Antibody Fv substitutions against a Segatella RHS repeat protein

This site on an RHS repeat protein from Segatella posed a problem of mixed chemistry. Its strands and loops placed acidic and basic side chains among tyrosines, aliphatic residues and exposed backbone, with further positive charge on helices nearby. A binder had to cover the nonpolar patches while finding partners for the polar groups it buried.

Target sequence: MIFCKRHIEYKGKDGVPVTLLWSYNYQCPVMKIVGATYNEMKSLSSYVALLGGRNYLPKSILQSIYDIVRNRACQTTAYVYGDRLNLSSVIEPNGYETRYSYDSEGRLESVEDYLGVLHEYSYNFKRK

Starting Fv, heavy and light variable domains: VH: QVQLKQSDAELVKPGASVKISCKASGYTFTSGSMHWVKQKPEQGLDWIGYIIPKYGNTKYNEKFKDKVTLTADKSSSTASMHLNSLTSEDSAVYFCKRVTRRKLYWGQGTTLTVSS VL: DILMTQSHKFMSTSVGDRVSITCKASQDVDNRLAWYQQKPGRSPKVLIYSTSFRFTGVPDRFTGSGSGTDFTLTISNVQSEDLTDYFCQQHYSFPQTFGVGTKLELK

Folding the sequences together gives this model.
Amino acid sequence: MIFCKRHIEYKGKDGVPVTLLWSYNYQCPVMKIVGATYNEMKSLSSYVALLGGRNYLPKSILQSIYDIVRNRACQTTAYVYGDRLNLSSVIEPNGYETRYSYDSEGRLESVEDYLGVLHEYSYNFKRK
Amino acid sequence: QVQLKQSDAELVKPGASVKISCKASGYTFTSGSMHWVKQKPEQGLDWIGYIIPKYGNTKYNEKFKDKVTLTADKSSSTASMHLNSLTSEDSAVYFCKRVTRRKLYWGQGTTLTVSS
Amino acid sequence: DILMTQSHKFMSTSVGDRVSITCKASQDVDNRLAWYQQKPGRSPKVLIYSTSFRFTGVPDRFTGSGSGTDFTLTISNVQSEDLTDYFCQQHYSFPQTFGVGTKLELK
């Protein structure tokens, strides 16, 4: 088996541990934790050890891990994917969520947050 | 310093049309989106719609689709809301608000009074 | 459209008290619920987004909670400047919709 270097844990600047949790058969990063080791993450949630091998990750499972971790002294970012494994939202450590919508051709159509639509893209040359 | 300066209060007759403007300063007008909100006393807030000044594209709450037209003039950094066929139900305070990533800026509000 | 219901138009309280303002959505909004404060003659200010996250600069005495369709804004140690209007807003789907508001008054 060819080893694919998917970093589960590394040291960032200042020696602070950074843990990456993967899912979708180890294809997509779903969480980045700055300030916790992988073993600490496993002790916090029984889902952690099983994430990588899942071929589908319900948002509710990702959210439960996010909620447990965000109350600790660490910085947690969650990545949510849609049906085509396109990034559908990013949840930052302070709970700020940016949502991404795509057209039928898979092109980025709009970006929004809790304040409303931030931007919407037009691909119709006739209007340009 | 980001500012949204709205046009002055309007007193208009039923059946008329009015244009409420929102002049932006202190930022690149084509960055982000401009949203409009209606507020009637004791009835809360209604989201009207938005315009993306960079492309001019709009989206409307269906409730306002036939009442409101949103425009943006890049050369004057001004977003405008046109209301047609005014009735007393259109009497309200109207706000523009600029929405960008994590940032929200409000205009001061424009009071529209529709009275015979 | 998602209907946002605040069952109490007015609530009475005293400075130093704890008060909870409720909001019901007509459907599950996936915790995408914001709370706003508005003083007379002023534009609204966001207090809470995503159910429980305070906007920058909002005092710790403001907390949000809830899930699904039922949400609560709690104000502990009420201050005199808190005696004003509060309304919820769903940011789950277009069009964004608002509750009609709850006015917090001195008892």

Binder residues carry the prefix H: (heavy) or L: (light), numbered sequentially along each chain rather than by an antibody scheme; unprefixed residues belong to the target. All structures and outcomes here were computed, not measured, and real binding may differ. Each trial was made on, and compared with, the best design so far, called the working design.

Trial 1. With H:Y55->L, the modelled interaction got stronger. The tyrosine in CDR-H2 had rested against H119, whereas the leucine only grazed E120 and S122, and H:I52 also lost its contact with H119. These contacts did not explain the gain, though they suggested that an aromatic ring was unnecessary here. The substitution entered the working design.

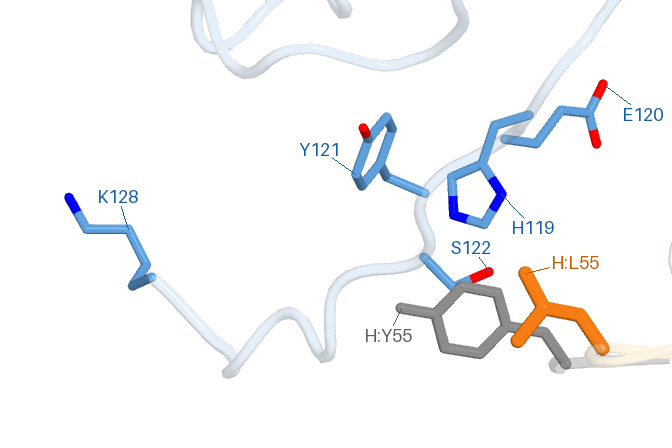
H:Y55->L near H119, E120 and S122, with the old side chain in gray, the new one in orange and target residues in blue. In every panel, a dashed line is a polar contact in that particular model; the text follows the consensus of the predictions, so the two can differ.

Trial 2. L:Y49->W was predicted to be severely damaging. This framework tyrosine had donated a hydrogen bond to the N94 backbone while lying against G95, Y96 and Y114. The variant could not be placed reliably on the target. Tryptophan is larger and lacks the hydroxyl, so it probably could not reproduce that fit.

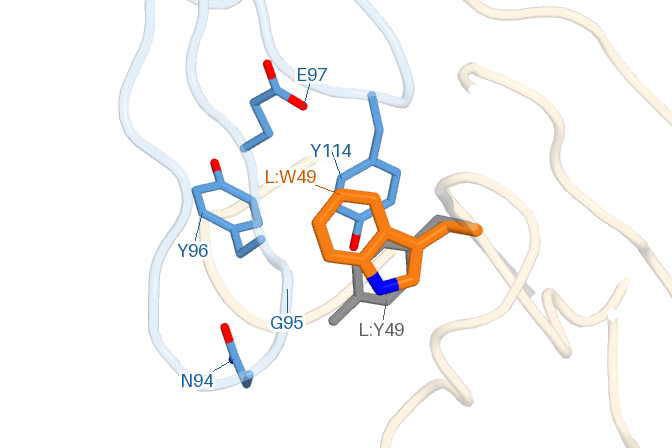
L:Y49->W with N94, G95, Y96 and Y114.

Trial 3. The pair H:R101->L/L:H91->V made the modelled interaction far weaker. H:R101 in CDR-H3 had formed a salt bridge with E92, a hydrogen bond with T98 and a contact with Y96. L:H91 in CDR-L3 had leaned on Y114 and bonded to R99 through its backbone. No dependable complex emerged, and this trial could not divide the blame between the substitutions.

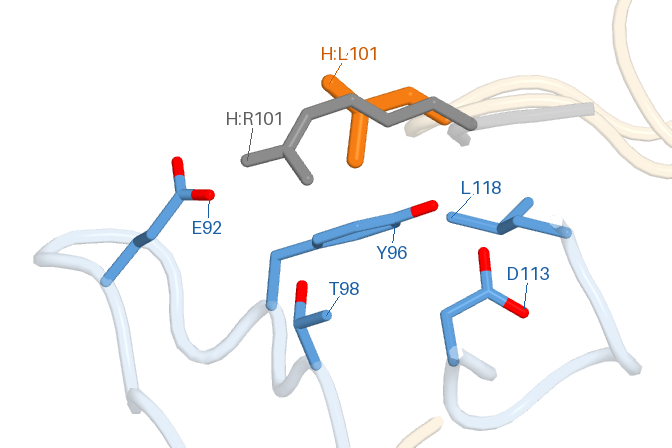
H:R101->L with E92, Y96 and T98.

Trial 4. L:H91->Y was predicted to be very damaging, leaving the binding position uncertain. A backbone hydrogen bond like that to R99 does not in itself require histidine, so the likelier difficulty was fitting a longer ring beside Y114.

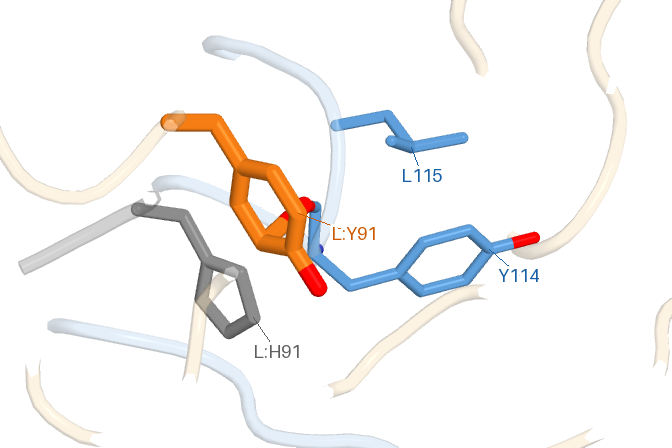
L:H91->Y beside Y114 and L115.

Trial 5. H:R101->L alone weakened the modelled interaction sharply, again without a trustworthy complex. Leucine could supply neither the charge for E92 nor the hydrogen bond to T98, which plausibly explained the loss. This substitution could have accounted for trial 3, leaving the effect of L:H91->V unknown.

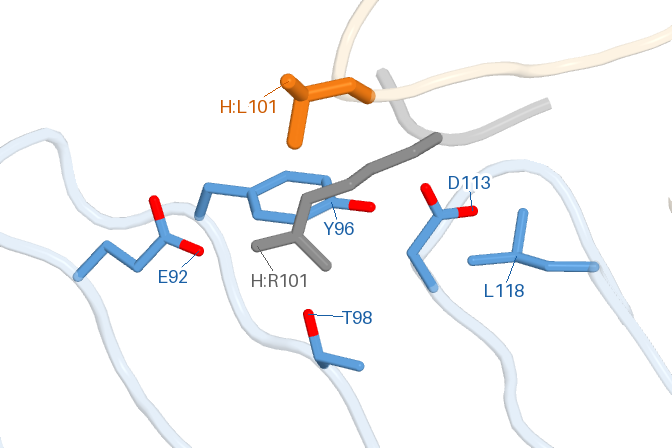
H:R101->L laid onto the earlier design's pose, with E92, Y96 and T98.

Trial 6. H:L104->A/L:Y92->D was predicted to be advantageous. The alanine in CDR-H3 still touched L115, and the aspartate in CDR-L3 kept the backbone hydrogen bond to R99. Elsewhere, H:L55 settled against E120 and S122, and H:R102 added a backbone hydrogen bond to Y114. Lost were the bond from H:K97 to the L115 backbone and the packing of H:H35 on V117 and L:F55 on Y114. A smaller side chain may have let the interface resettle, and an acid may have suited the vicinity of R99, but neither was tested alone. Both were carried forward.

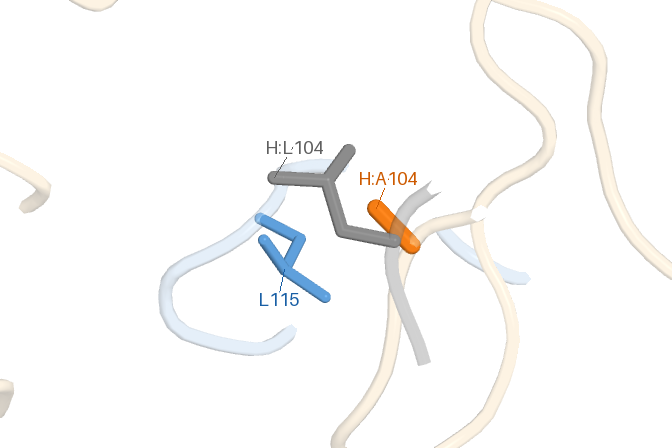
H:L104->A next to L115.

Trial 7. The modelled interaction became much weaker with H:Y50->G/L:Y49->N. H:Y50 in CDR-H2 had covered V117 and E120 and hydrogen-bonded to the latter, while L:Y49 had joined the N94 backbone and the surface around Y96 and Y114. The variant found no convincing placement. Losing two rings probably removed too much packing, though their separate shares were unknown.

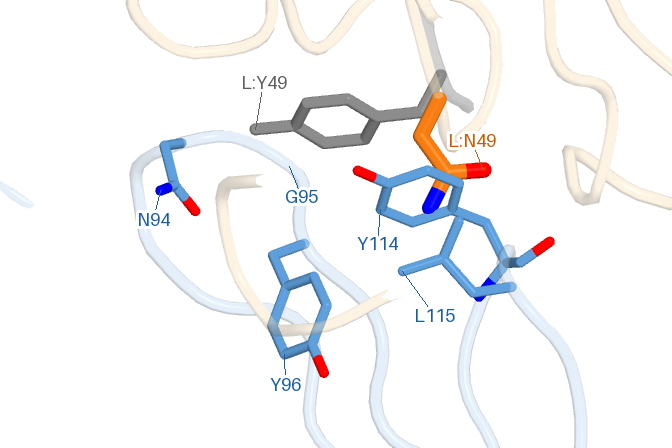
L:Y49->N laid onto the earlier design's pose, with N94, G95, Y96 and Y114.

Trial 8. H:R101->L, now on the updated working design, was predicted to be damaging. Leucine kept the contact with Y96 but gave up the E92 salt bridge. H:K97 regained its bond to the L115 backbone, and L:R32 stopped packing against K59. The penalty was smaller than in trial 5, but both results suggested that nonpolar contact could not replace the charge pair.

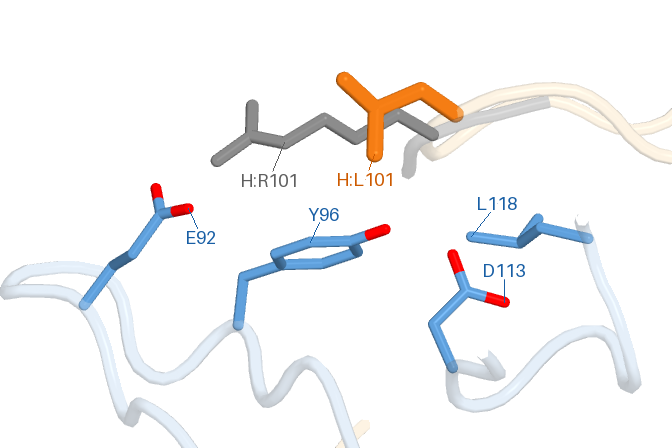
H:R101->L with E92 and Y96.

Trial 9. H:L55->N/L:R32->Y weakened the modelled interaction. Asparagine traded the leucine's packing on E120, Y121 and S122 for a hydrogen bond to the E120 backbone, and H:N57 switched from E120 to S122. In CDR-L1, L:R32 had formed a salt bridge with E97 despite lying close to the positive K59 and R99. Tyrosine removed that repulsion, hydrogen-bonded to K59 and E97, and packed against E97 and R99. The new bonds apparently did not repay the lost packing, the lost salt bridge, or both.

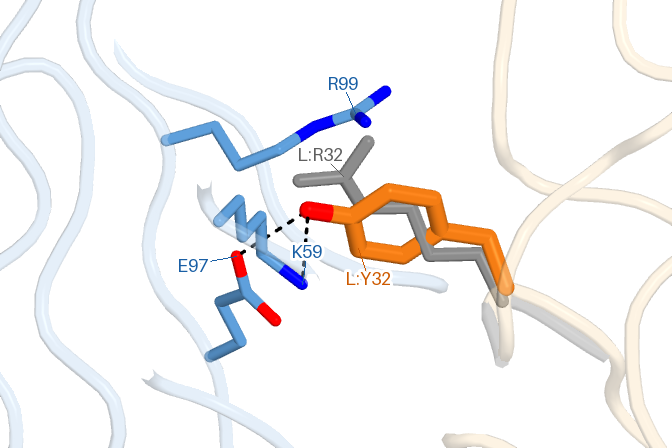
L:R32->Y among K59, E97 and R99.

Trial 10. Under H:I52->K, the modelled interaction got weaker. The CDR-H2 isoleucine had sat against H119 and E120; lysine only brushed these and L118, forming no salt bridge. H:S33 and H:H35 both lost their hydrogen bonds to the V117 backbone, and H:H35 left G116. A compact nonpolar side chain seemed to help hold its neighbors against this strand.

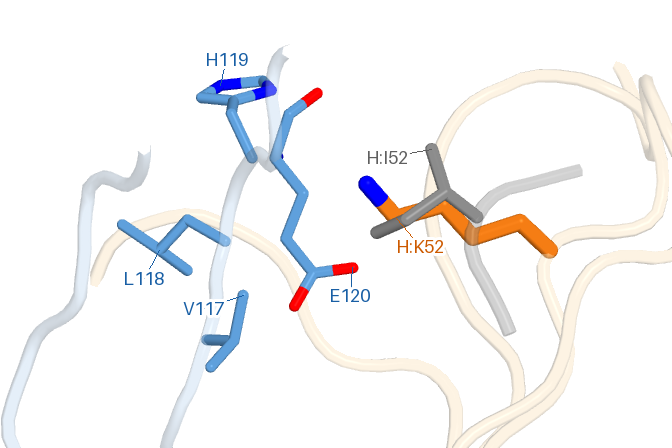
H:I52->K along V117, L118, H119 and E120.

Trial 11. H:S33->T was predicted to be tolerated, with essentially no net change. In CDR-H1, the hydrogen bond moved from the backbone of V117 to that of L118, and packing on L118 persisted. L:N31 gained a bond to K59, while H:L55 lost its packing on E120 and S122. Threonine's hydroxyl presumably preserved the serine's role, and the working design kept serine.

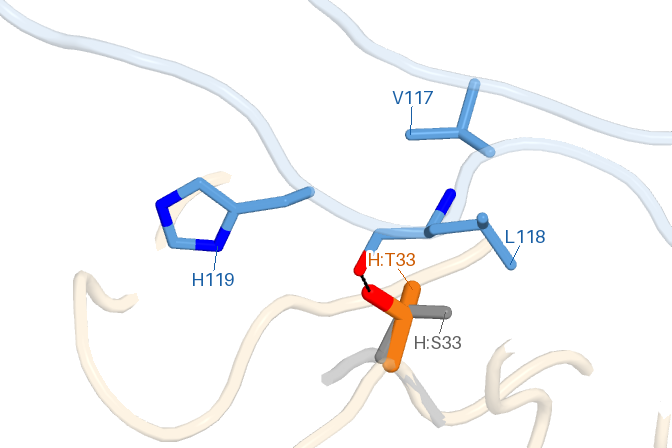
H:S33->T beside V117 and L118.

Trial 12. H:S33->N/L:S52->R was predicted to be damaging. Asparagine bonded to the backbones of V117 and L118 but no longer packed on L118. H:H35 lost its bond to V117, and H:L55 its packing on E120 and S122. In CDR-L2, where serine had only skimmed R70, arginine reached D67 for a salt bridge but brought like charge near R70. Either that repulsion or the disturbance along the strand could have been responsible.

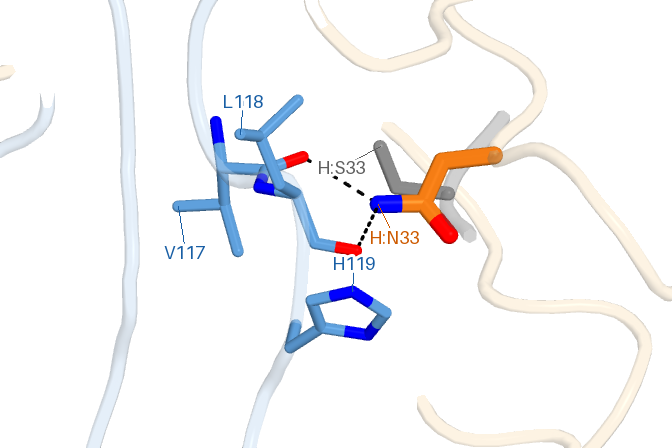
H:S33->N beside V117 and L118.

Trial 13. H:T100->E left the modelled interaction about the same. Both side chains at this CDR-H3 position made only glancing contact with D113, L115 and L118, which probably explained the indifference. H:K97 recovered its bond to the L115 backbone without evident benefit, and the substitution was not kept.

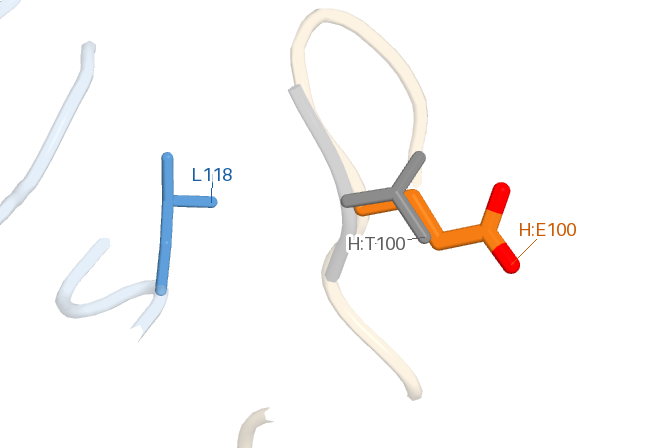
H:T100->E near L118.

Trial 14. For H:S33->L/L:R32->N, the modelled interaction was far weaker. Leucine packed on V117 and L118 but could not make the serine's hydrogen bond. Asparagine bonded to R99 but gave up the E97 salt bridge and the packing on K59 and R99. H:L55 also lost its packing on E120 and S122, and H:N57 its bond to E120. Two polar anchors had probably been removed together, so neither substitution could be singled out.

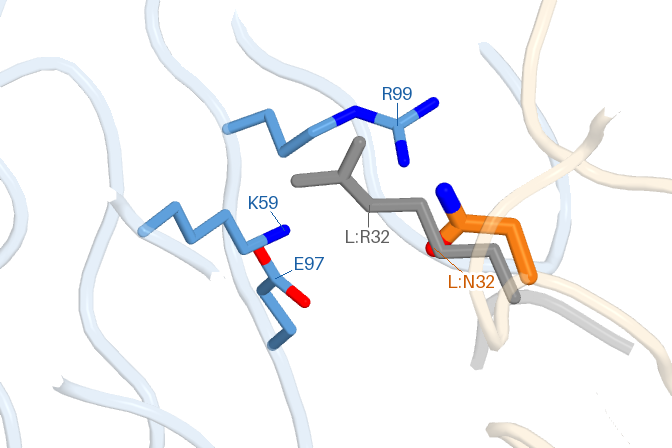
L:R32->N among K59, E97 and R99.

The best design overall came from trial 6 and carried H:Y55->L/H:L104->A/L:Y92->D. Its modelled interaction was far stronger than that of the starting Fv, and its interface was predicted with confidence.

Final sequence: VH: QVQLKQSDAELVKPGASVKISCKASGYTFTSGSMHWVKQKPEQGLDWIGYIIPKLGNTKYNEKFKDKVTLTADKSSSTASMHLNSLTSEDSAVYFCKRVTRRKAYWGQGTTLTVSS VL: DILMTQSHKFMSTSVGDRVSITCKASQDVDNRLAWYQQKPGRSPKVLIYSTSFRFTGVPDRFTGSGSGTDFTLTISNVQSEDLTDYFCQQHDSFPQTFGVGTKLELK

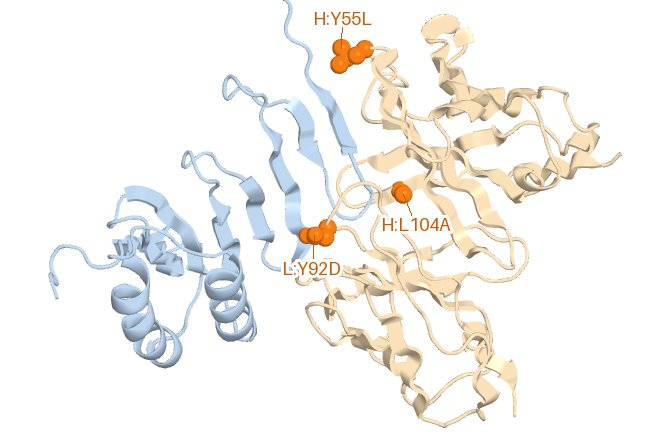
The whole final complex, with the target in pale blue, the binder in pale orange and side chains that differ from the start as orange spheres.

The predictions favored a binder that met the target's acids with positive charge: H:R101 and H:R102 at E92 and, less certainly, L:R32 at E97. Around Y96 and Y114, they favored tyrosine at L:49 and histidine at L:91 over the larger rings tried. Along V117 to S122, the favored arrangement had a small hydroxyl side chain at H:33, hydrogen bonds from H:H35 and H:Y50, and aliphatic packing at H:52 and H:55. Alanine at H:104 and aspartate at L:92 were supported only as a pair, and H:100 accepted either threonine or glutamate. The changes to avoid, on these predictions, were removing the charge at H:101, putting lysine at H:52, enlarging L:49 or L:91, and stripping out the H:50 and L:49 tyrosines together.